Single and combined edits to a minibinder against a gammaproteobacterial response regulatory domain

The starting design was a helical minibinder of 92 residues, modelled against a response regulatory domain-containing protein from Gammaproteobacteria. All structures and binding outcomes here are computed predictions, with no measurement behind them.

Target sequence: MNVLVVEDNKAVSLIICRIIEELGHQYVLAADGEAALRLYHQRDIDLLILDVELPILDGFTVARDVRNGNAHIPILFISGNSSEACFQQCLDAGGDTLMPKPLRPSELRTWLNSRLVTHHNSAPASPAAG

Starting binder sequence: SREEIIRKLIEFLKRLLRLHGIIPDDGDGDDWDEVEEDIEDYLDAMDDNEIYVLYAYASWDDLTEKRRKIARKLTRKIDRFVDRIARRRRRR

Computed backbone of the complex, before any changes:
Amino acid sequence: MNVLVVEDNKAVSLIICRIIEELGHQYVLAADGEAALRLYHQRDIDLLILDVELPILDGFTVARDVRNGNAHIPILFISGNSSEACFQQCLDAGGDTLMPKPLRPSELRTWLNSRLVTHHNSAPASPAAG
Amino acid sequence: SREEIIRKLIEFLKRLLRLHGIIPDDGDGDDWDEVEEDIEDYLDAMDDNEIYVLYAYASWDDLTEKRRKIARKLTRKIDRFVDRIARRRRRR
Repeated sequence: MNVLVVEDNKAVSLIICRIIEELGHQYVLAADGEAALRLYHQRDIDLLILDVELPILDGFTVARDVRNGNAHIPILFISGNSSEACFQQCLDAGGDTLMPKPLRPSELRTWLNSRLVTHHNSAPASPAAG
Repeated sequence: SREEIIRKLIEFLKRLLRLHGIIPDDGDGDDWDEVEEDIEDYLDAMDDNEIYVLYAYASWDDLTEKRRKIARKLTRKIDRFVDRIARRRRRR
């Protein structure tokens, strides 16, 4: 699985990338929204982790562009602003949820595992919702 | 011990510099010796509370809400420090 990580804060991006590696997945790192869109269109991206506050193009603009292209990939927003208004803006832009920075590693692991299940040699059958 | 914590934080910051291409993956010992001195000086200037919070953050531990507030400020301080290192190396 290939995760596009869009974060300009270097310490935050290291934590995210380390967790992705620990889970056995790959990442592509972008430090601004323009680079994020370029890499998204050049690479096979399975999941997007997207800072709301990015230079050049903000995270909402990136998410809208991705959704406008019919992508169904999971989008996790991250932000230093955890207000309800920010959360609603993330959902309106097509994000699945918002996690406040600094991230809780346990929450990030859980969220990524539920979206990046590797099922190549095993049955990834979820029980029927009941 | 504080000395073990500092050693692990040095490795954390070096990994950060490598991830962002400030030090190339194949950098030699001369590249790292100069940067390591800068890192040591930076960490020596931090107070004990900041050091312990940064260590917990760098150890992938969930932080208490009080420590999360401190870590939020620390990640911005770290970013400014890293940018200073990057500028210095580009002038070389």

Binder helix 1 lay against the target helix bearing K10, A11, L14 and R18. Helix 4 ran from target R104 and P102 to target N9 and K10, while the loop before it reached target I15, R18 and S106. Below, residues belong to the binder unless labelled as the target's. Each variant was made from, and compared with, the parent sequence, meaning the best design up to that point.

(1) The L16Q mutant was predicted to bind less avidly than the parent sequence. In helix 1, L16 had packed against target K10, A11 and L14. The variant gave no reliable pose, but a polar amide probably suited this largely nonpolar patch poorly.

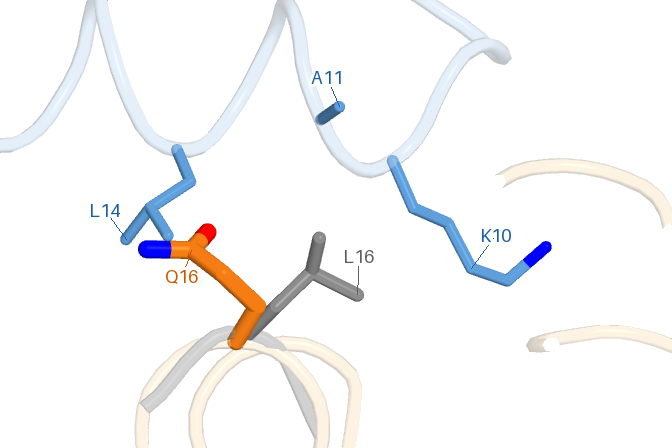
L16Q overlaid on the parent pose near target K10, A11 and L14, with the old side chain gray, the new one orange and target residues blue. Dashes in these pictures mark polar contacts in a single prediction; some don't hold up in repeat predictions, and the text doesn't count them.

(2) For this binder, R76F was roughly binding-neutral in the model and was not kept. Arginine and phenylalanine alike only grazed target N9, suggesting that this helix 4 position contributed little.

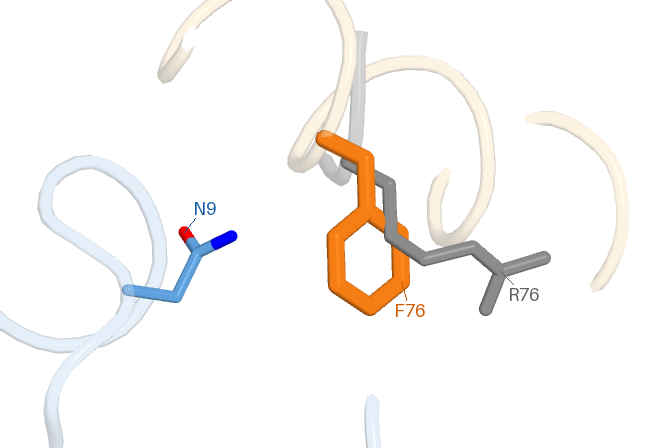
R76F beside target N9.

(3) With I78H in place, the binder was predicted to underperform the parent sequence. I78 in helix 4 had rested on target A11. Histidine left the placement uncertain, perhaps because a polar ring fitted badly against that methyl group.

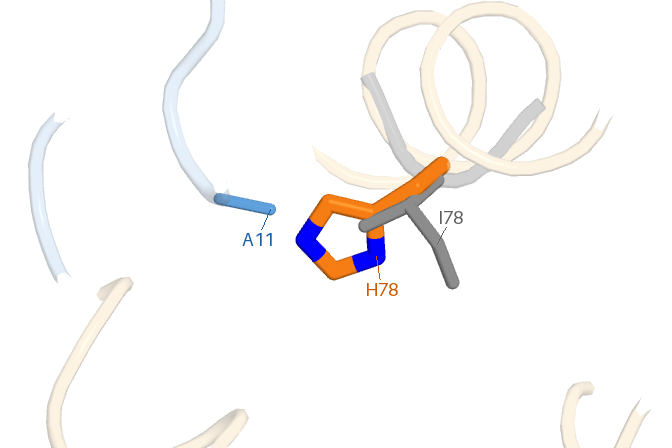
I78H beside target A11.

(4) Computationally, the binder carrying I22F bound unfavorably compared with the parent sequence. I22, in the loop after helix 1, had lain against target K10. The ring may have been too bulky there, although no dependable pose emerged to show it.

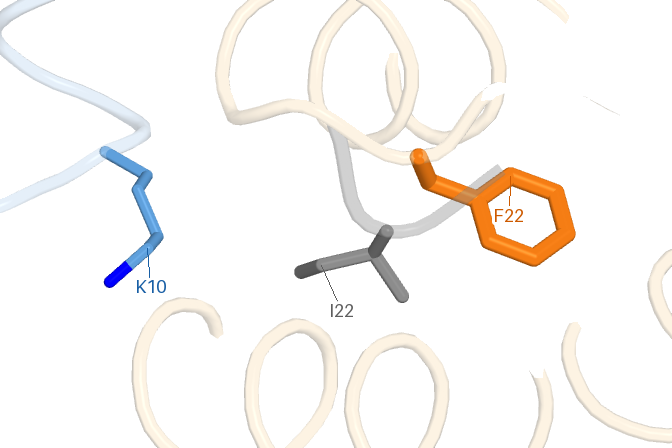
I22F beside target K10.

(5) The D62H mutant was expected to bind less avidly than the parent sequence. The loop residue D62 had hydrogen-bonded to both the backbone and side chain of target S106. The variant could not be placed with confidence, and histidine probably failed to reproduce the carboxylate's paired bonds.

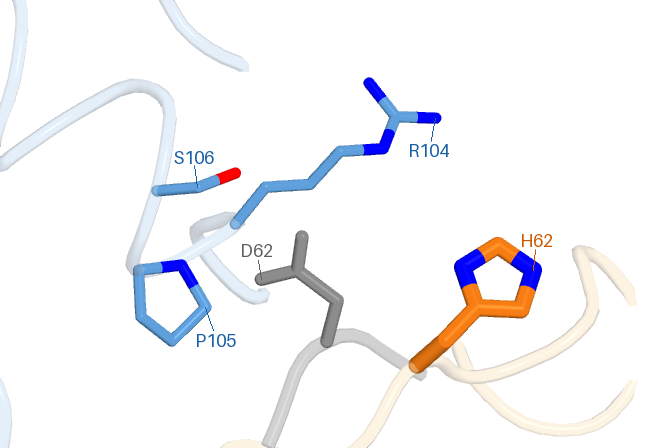
D62H near target R104, P105 and S106.

(6) W60M hindered predicted binding. From the same loop, W60 had covered target I15 and R18. No trustworthy pose was obtained with methionine, whose slim, flexible chain may have filled the site less well despite being nonpolar.

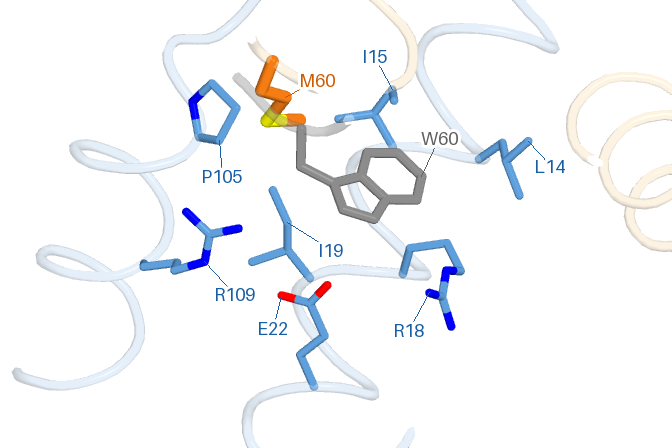
W60M overlaid on the parent pose near target I15, R18, I19 and P105.

(7) With L19F in place, the modelled binder appeared to outbind the parent sequence, and the edit was carried forward. Phenylalanine at this helix 1 position kept leucine's contacts with target L14, Y27 and L29 and also reached target C17. The larger ring plausibly filled this hydrophobic surface more completely. Elsewhere, D62 gained contact with target R104, while R15 left target L14.

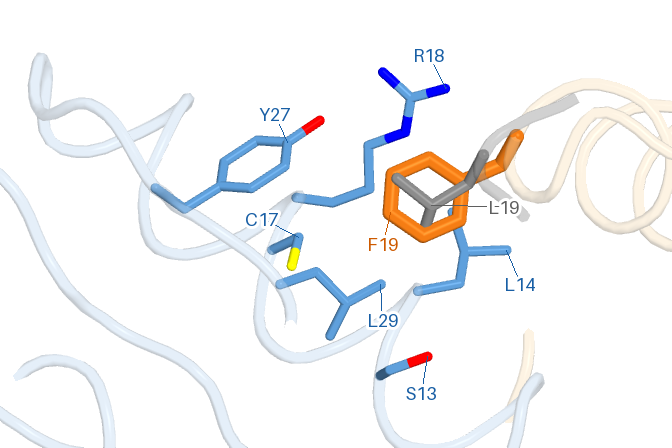
L19F among target L14, C17, Y27 and L29.

(8) Computationally, the binder carrying D79N bound favorably compared with the parent sequence and replaced it. Asparagine in helix 4 still packed on target N9 and hydrogen-bonded to the backbone of target K10, but gave up the salt bridge to that lysine. New hydrogen bonds joined Y57 to the backbone of target A11 and R68 to that of target P100. The charge was evidently dispensable, perhaps because D83 also paired with target K10.

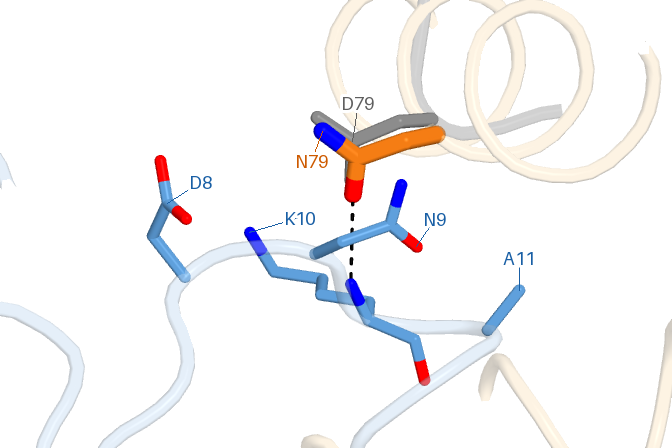
D79N beside target D8, N9, K10 and A11.

(9) The R68N/R76S/N79R mutant was predicted to bind far less avidly than the parent sequence. In helix 4, R68 had bonded to the backbone of target P100 and P102, N79 had bonded to that of target K10, and R76 had been peripheral. Shortening residue 68 or placing a positive charge near target K10 could each have been costly. The pose was unreliable, and this variant could not separate the edits.

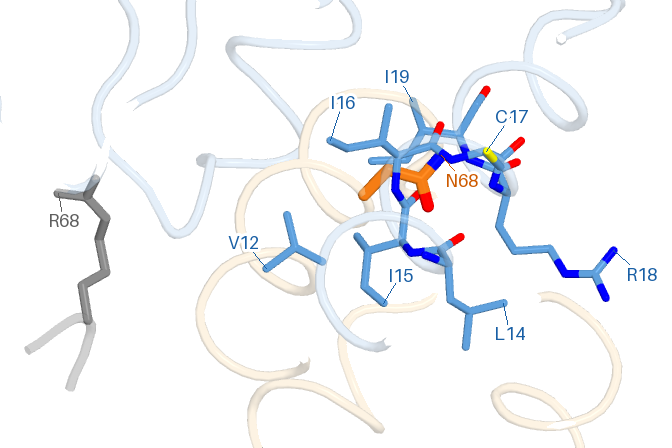
R68N from the triple variant, overlaid on the parent pose, with target V12 and L14 through I19 drawn.

(10) For this binder, H20E greatly hindered predicted binding. H20 in helix 1 had hydrogen-bonded to target S13 and the backbone of target K10. Glutamate still touched the lysine but made neither bond and formed no salt bridge. Histidine can donate a hydrogen bond whereas a carboxylate cannot, which may explain the loss.

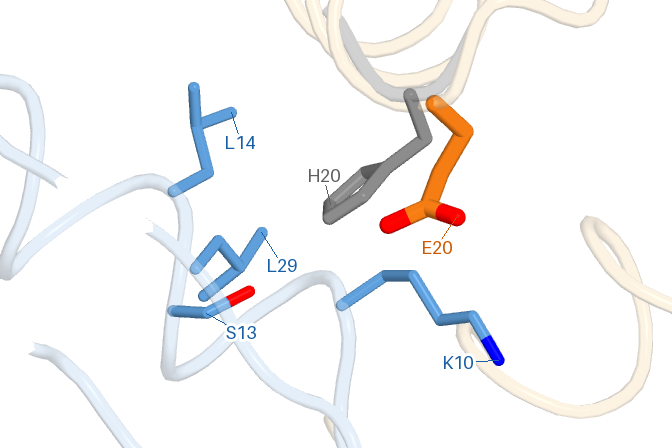
H20E near target K10, S13, L14 and L29.

(11) With F19Y, R76A and N79Y in place, the binder was predicted to fall far short of the parent sequence. The edits added a hydroxyl to the ring facing target L14, C17, Y27 and L29, trimmed a peripheral arginine, and replaced the small amide beside target N9 and K10 with a bulky ring. Either tyrosine might have been disruptive, but no convincing pose resulted and no edit could be singled out.

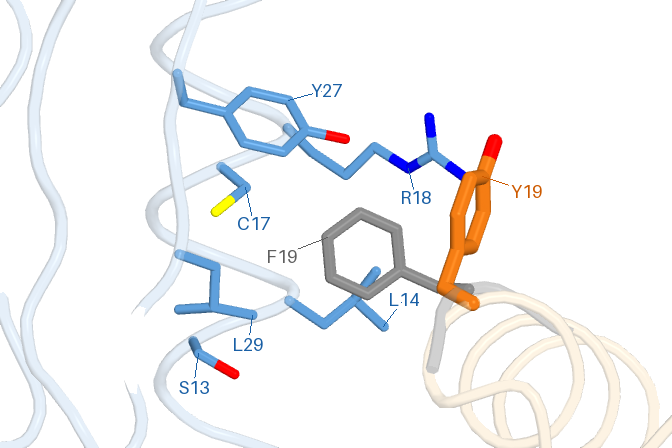
F19Y from the triple variant, overlaid on the parent pose near target L14, C17, Y27 and L29.

(12) Computationally, the binder carrying R15E bound better than the parent sequence, and the edit was retained. R15 in helix 1 had no persistent target contact in the parent, and in the starting design it had sat near the like charge of target R18. Glutamate formed a salt bridge with that arginine, which probably outweighed the loss of contact between V82 and target K10.

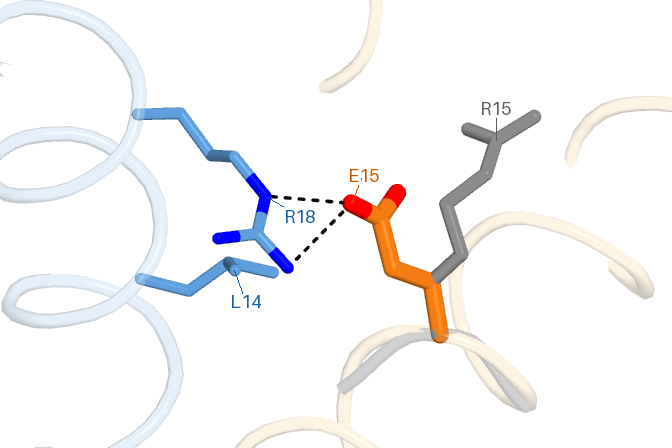
R15E beside target L14 and R18.

(13) The H20E mutant, now made with E15 present, was again expected to bind far less avidly than the parent sequence. The hydrogen bond to the backbone of target K10 disappeared once more, and I22 also lost touch with that lysine. The repeat supported a specific hydrogen-bonding role for H20.

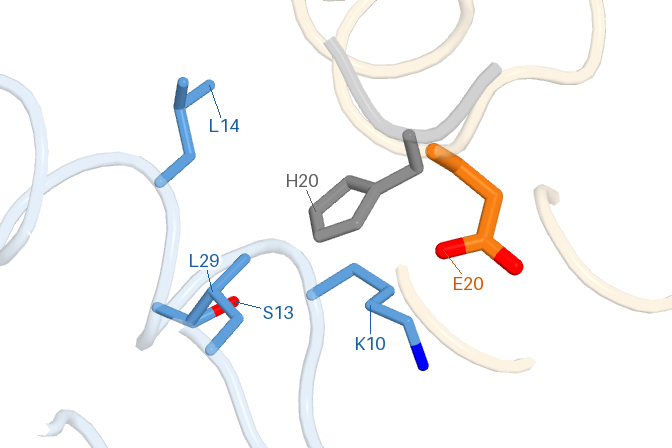
H20E in the E15 background, near target K10, S13, L14 and L29.

(14) R72A was about neutral for predicted binding and was not adopted. R72 in helix 4 had packed on target G80 and P102 and bonded to the backbone of the glycine, whereas alanine only brushed target K101 and P102. The arginine's contacts therefore seemed to add little overall.

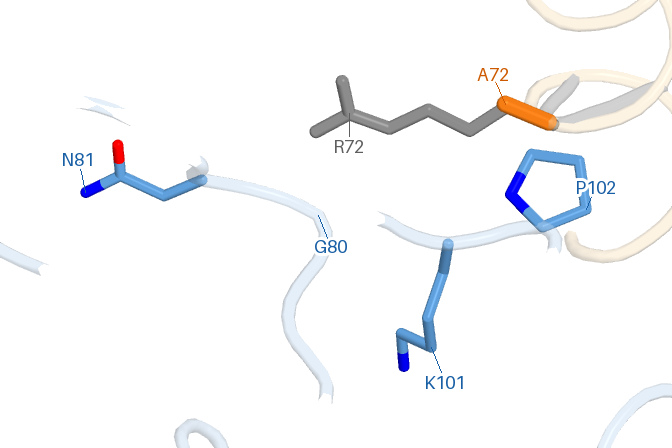
R72A near target G80, N81, K101 and P102.

(15) With D83E in place, the modelled binder appeared to match the parent sequence, which stayed unchanged. Both acids formed a salt bridge from helix 4 to target K10, whose flexible side chain presumably accommodated the extra length.

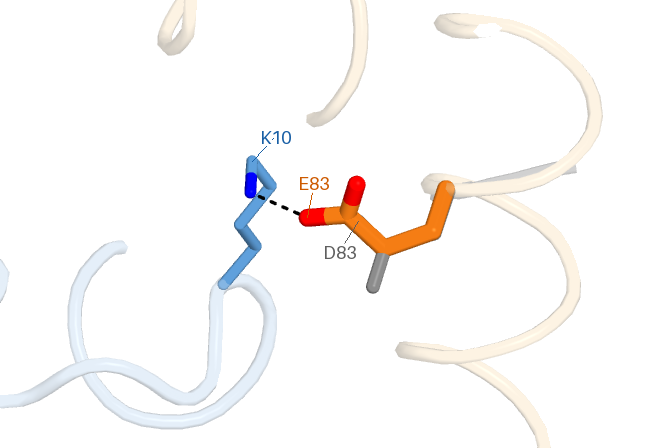
D83E beside target K10.

(16) Computationally, the binder carrying T75E bound more favorably than the parent sequence and succeeded it. This helix 4 residue kept its backbone hydrogen bond to target N9 and its packing on target V12, while trading target A11 for target P102. Longer reach, or an acid near target K101, may have helped. However, no salt bridge formed, and Y57 and R68 lost the bonds gained in variant 8, so the contacts did not fully explain the result.

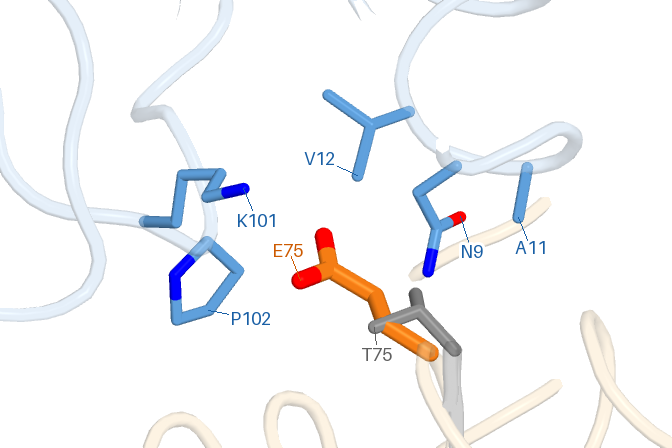
T75E among target N9, A11, V12, K101 and P102.

(17) The R68N single mutant was predicted to bind much less avidly than the parent sequence. Arginine had packed on target P102 and R104 and bonded to the proline's backbone, whereas asparagine kept only the proline packing. E65 also lost its salt bridge to target R104, although D62 gained one. The arginine's reach apparently mattered more than repulsion from target R104, and its loss may have contributed to the outcome of variant 9.

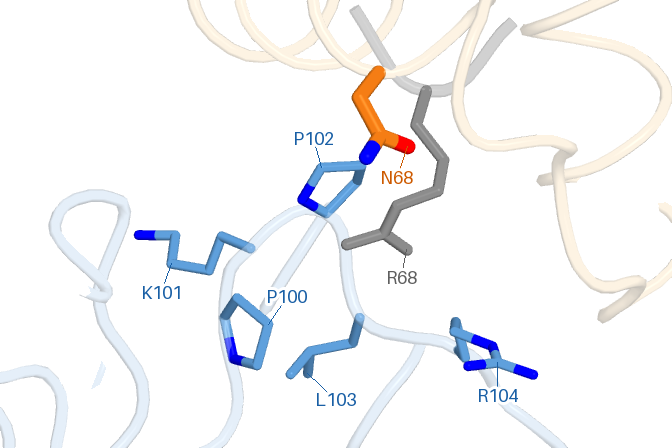
R68N alongside target P100 through R104.

(18) Together, L16I, W60I and I78V helped predicted binding, and all were kept. I16 touched target K10, A11 and L14, where the parent's leucine had by then reached only the last. I60 kept target I15 and exchanged target R18 for target I19 and P105, while V78, like the isoleucine before it, only skimmed target A11. Branched nonpolar side chains may have suited these sites better than the glutamine, methionine and histidine tried earlier, but no edit could be credited individually.

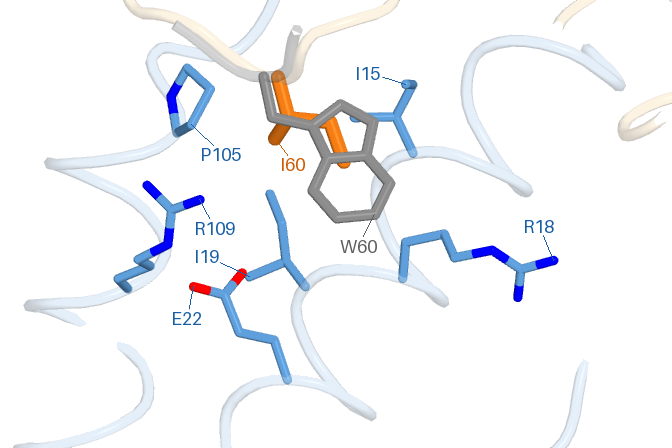
W60I from the triple variant, near target I15, R18, I19 and P105.

Variant 18 was the best design overall, carrying R15E, L16I, L19F, W60I, T75E, I78V and D79N. Its interface was modelled with confidence, and it was predicted to bind far better than the starting design.

Final binder sequence: SREEIIRKLIEFLKEILRFHGIIPDDGDGDDWDEVEEDIEDYLDAMDDNEIYVLYAYASIDDLTEKRRKIARKLERKVNRFVDRIARRRRRR

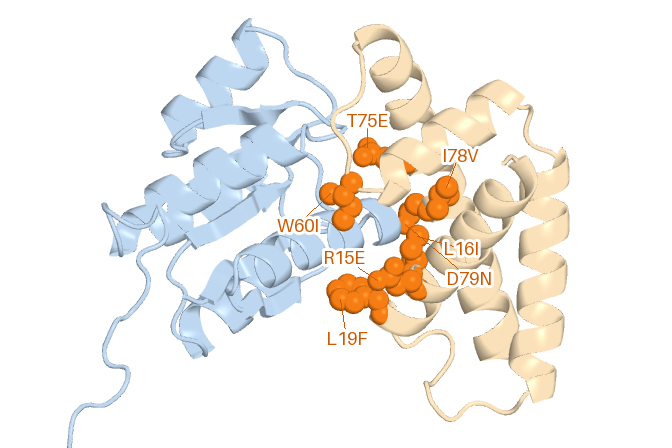
The final complex, with the target pale blue, the binder pale orange and side chains that differ from the start shown as orange spheres.

The predictions favored a nonpolar core against the target's K10 to I19 helix. This meant phenylalanine at binder position 19, facing target L14, C17, Y27 and L29, and branched aliphatic residues at 16, 22, 60 and 78. Around it they favored hydrogen bonds from H20 and N79 to the backbone of target K10, from D62 to target S106, and from the long R68 to the backbone of target P102. Glutamate was preferred at 15, opposite target R18, and at 75, beside target V12 and P102. Position 83 accepted either acid, and 72 and 76 tolerated the single edits tried. The predictions argued most strongly against glutamate at 20 and asparagine at 68, and also against polar residues at 16 or 78, phenylalanine at 22, methionine at 60 and histidine at 62.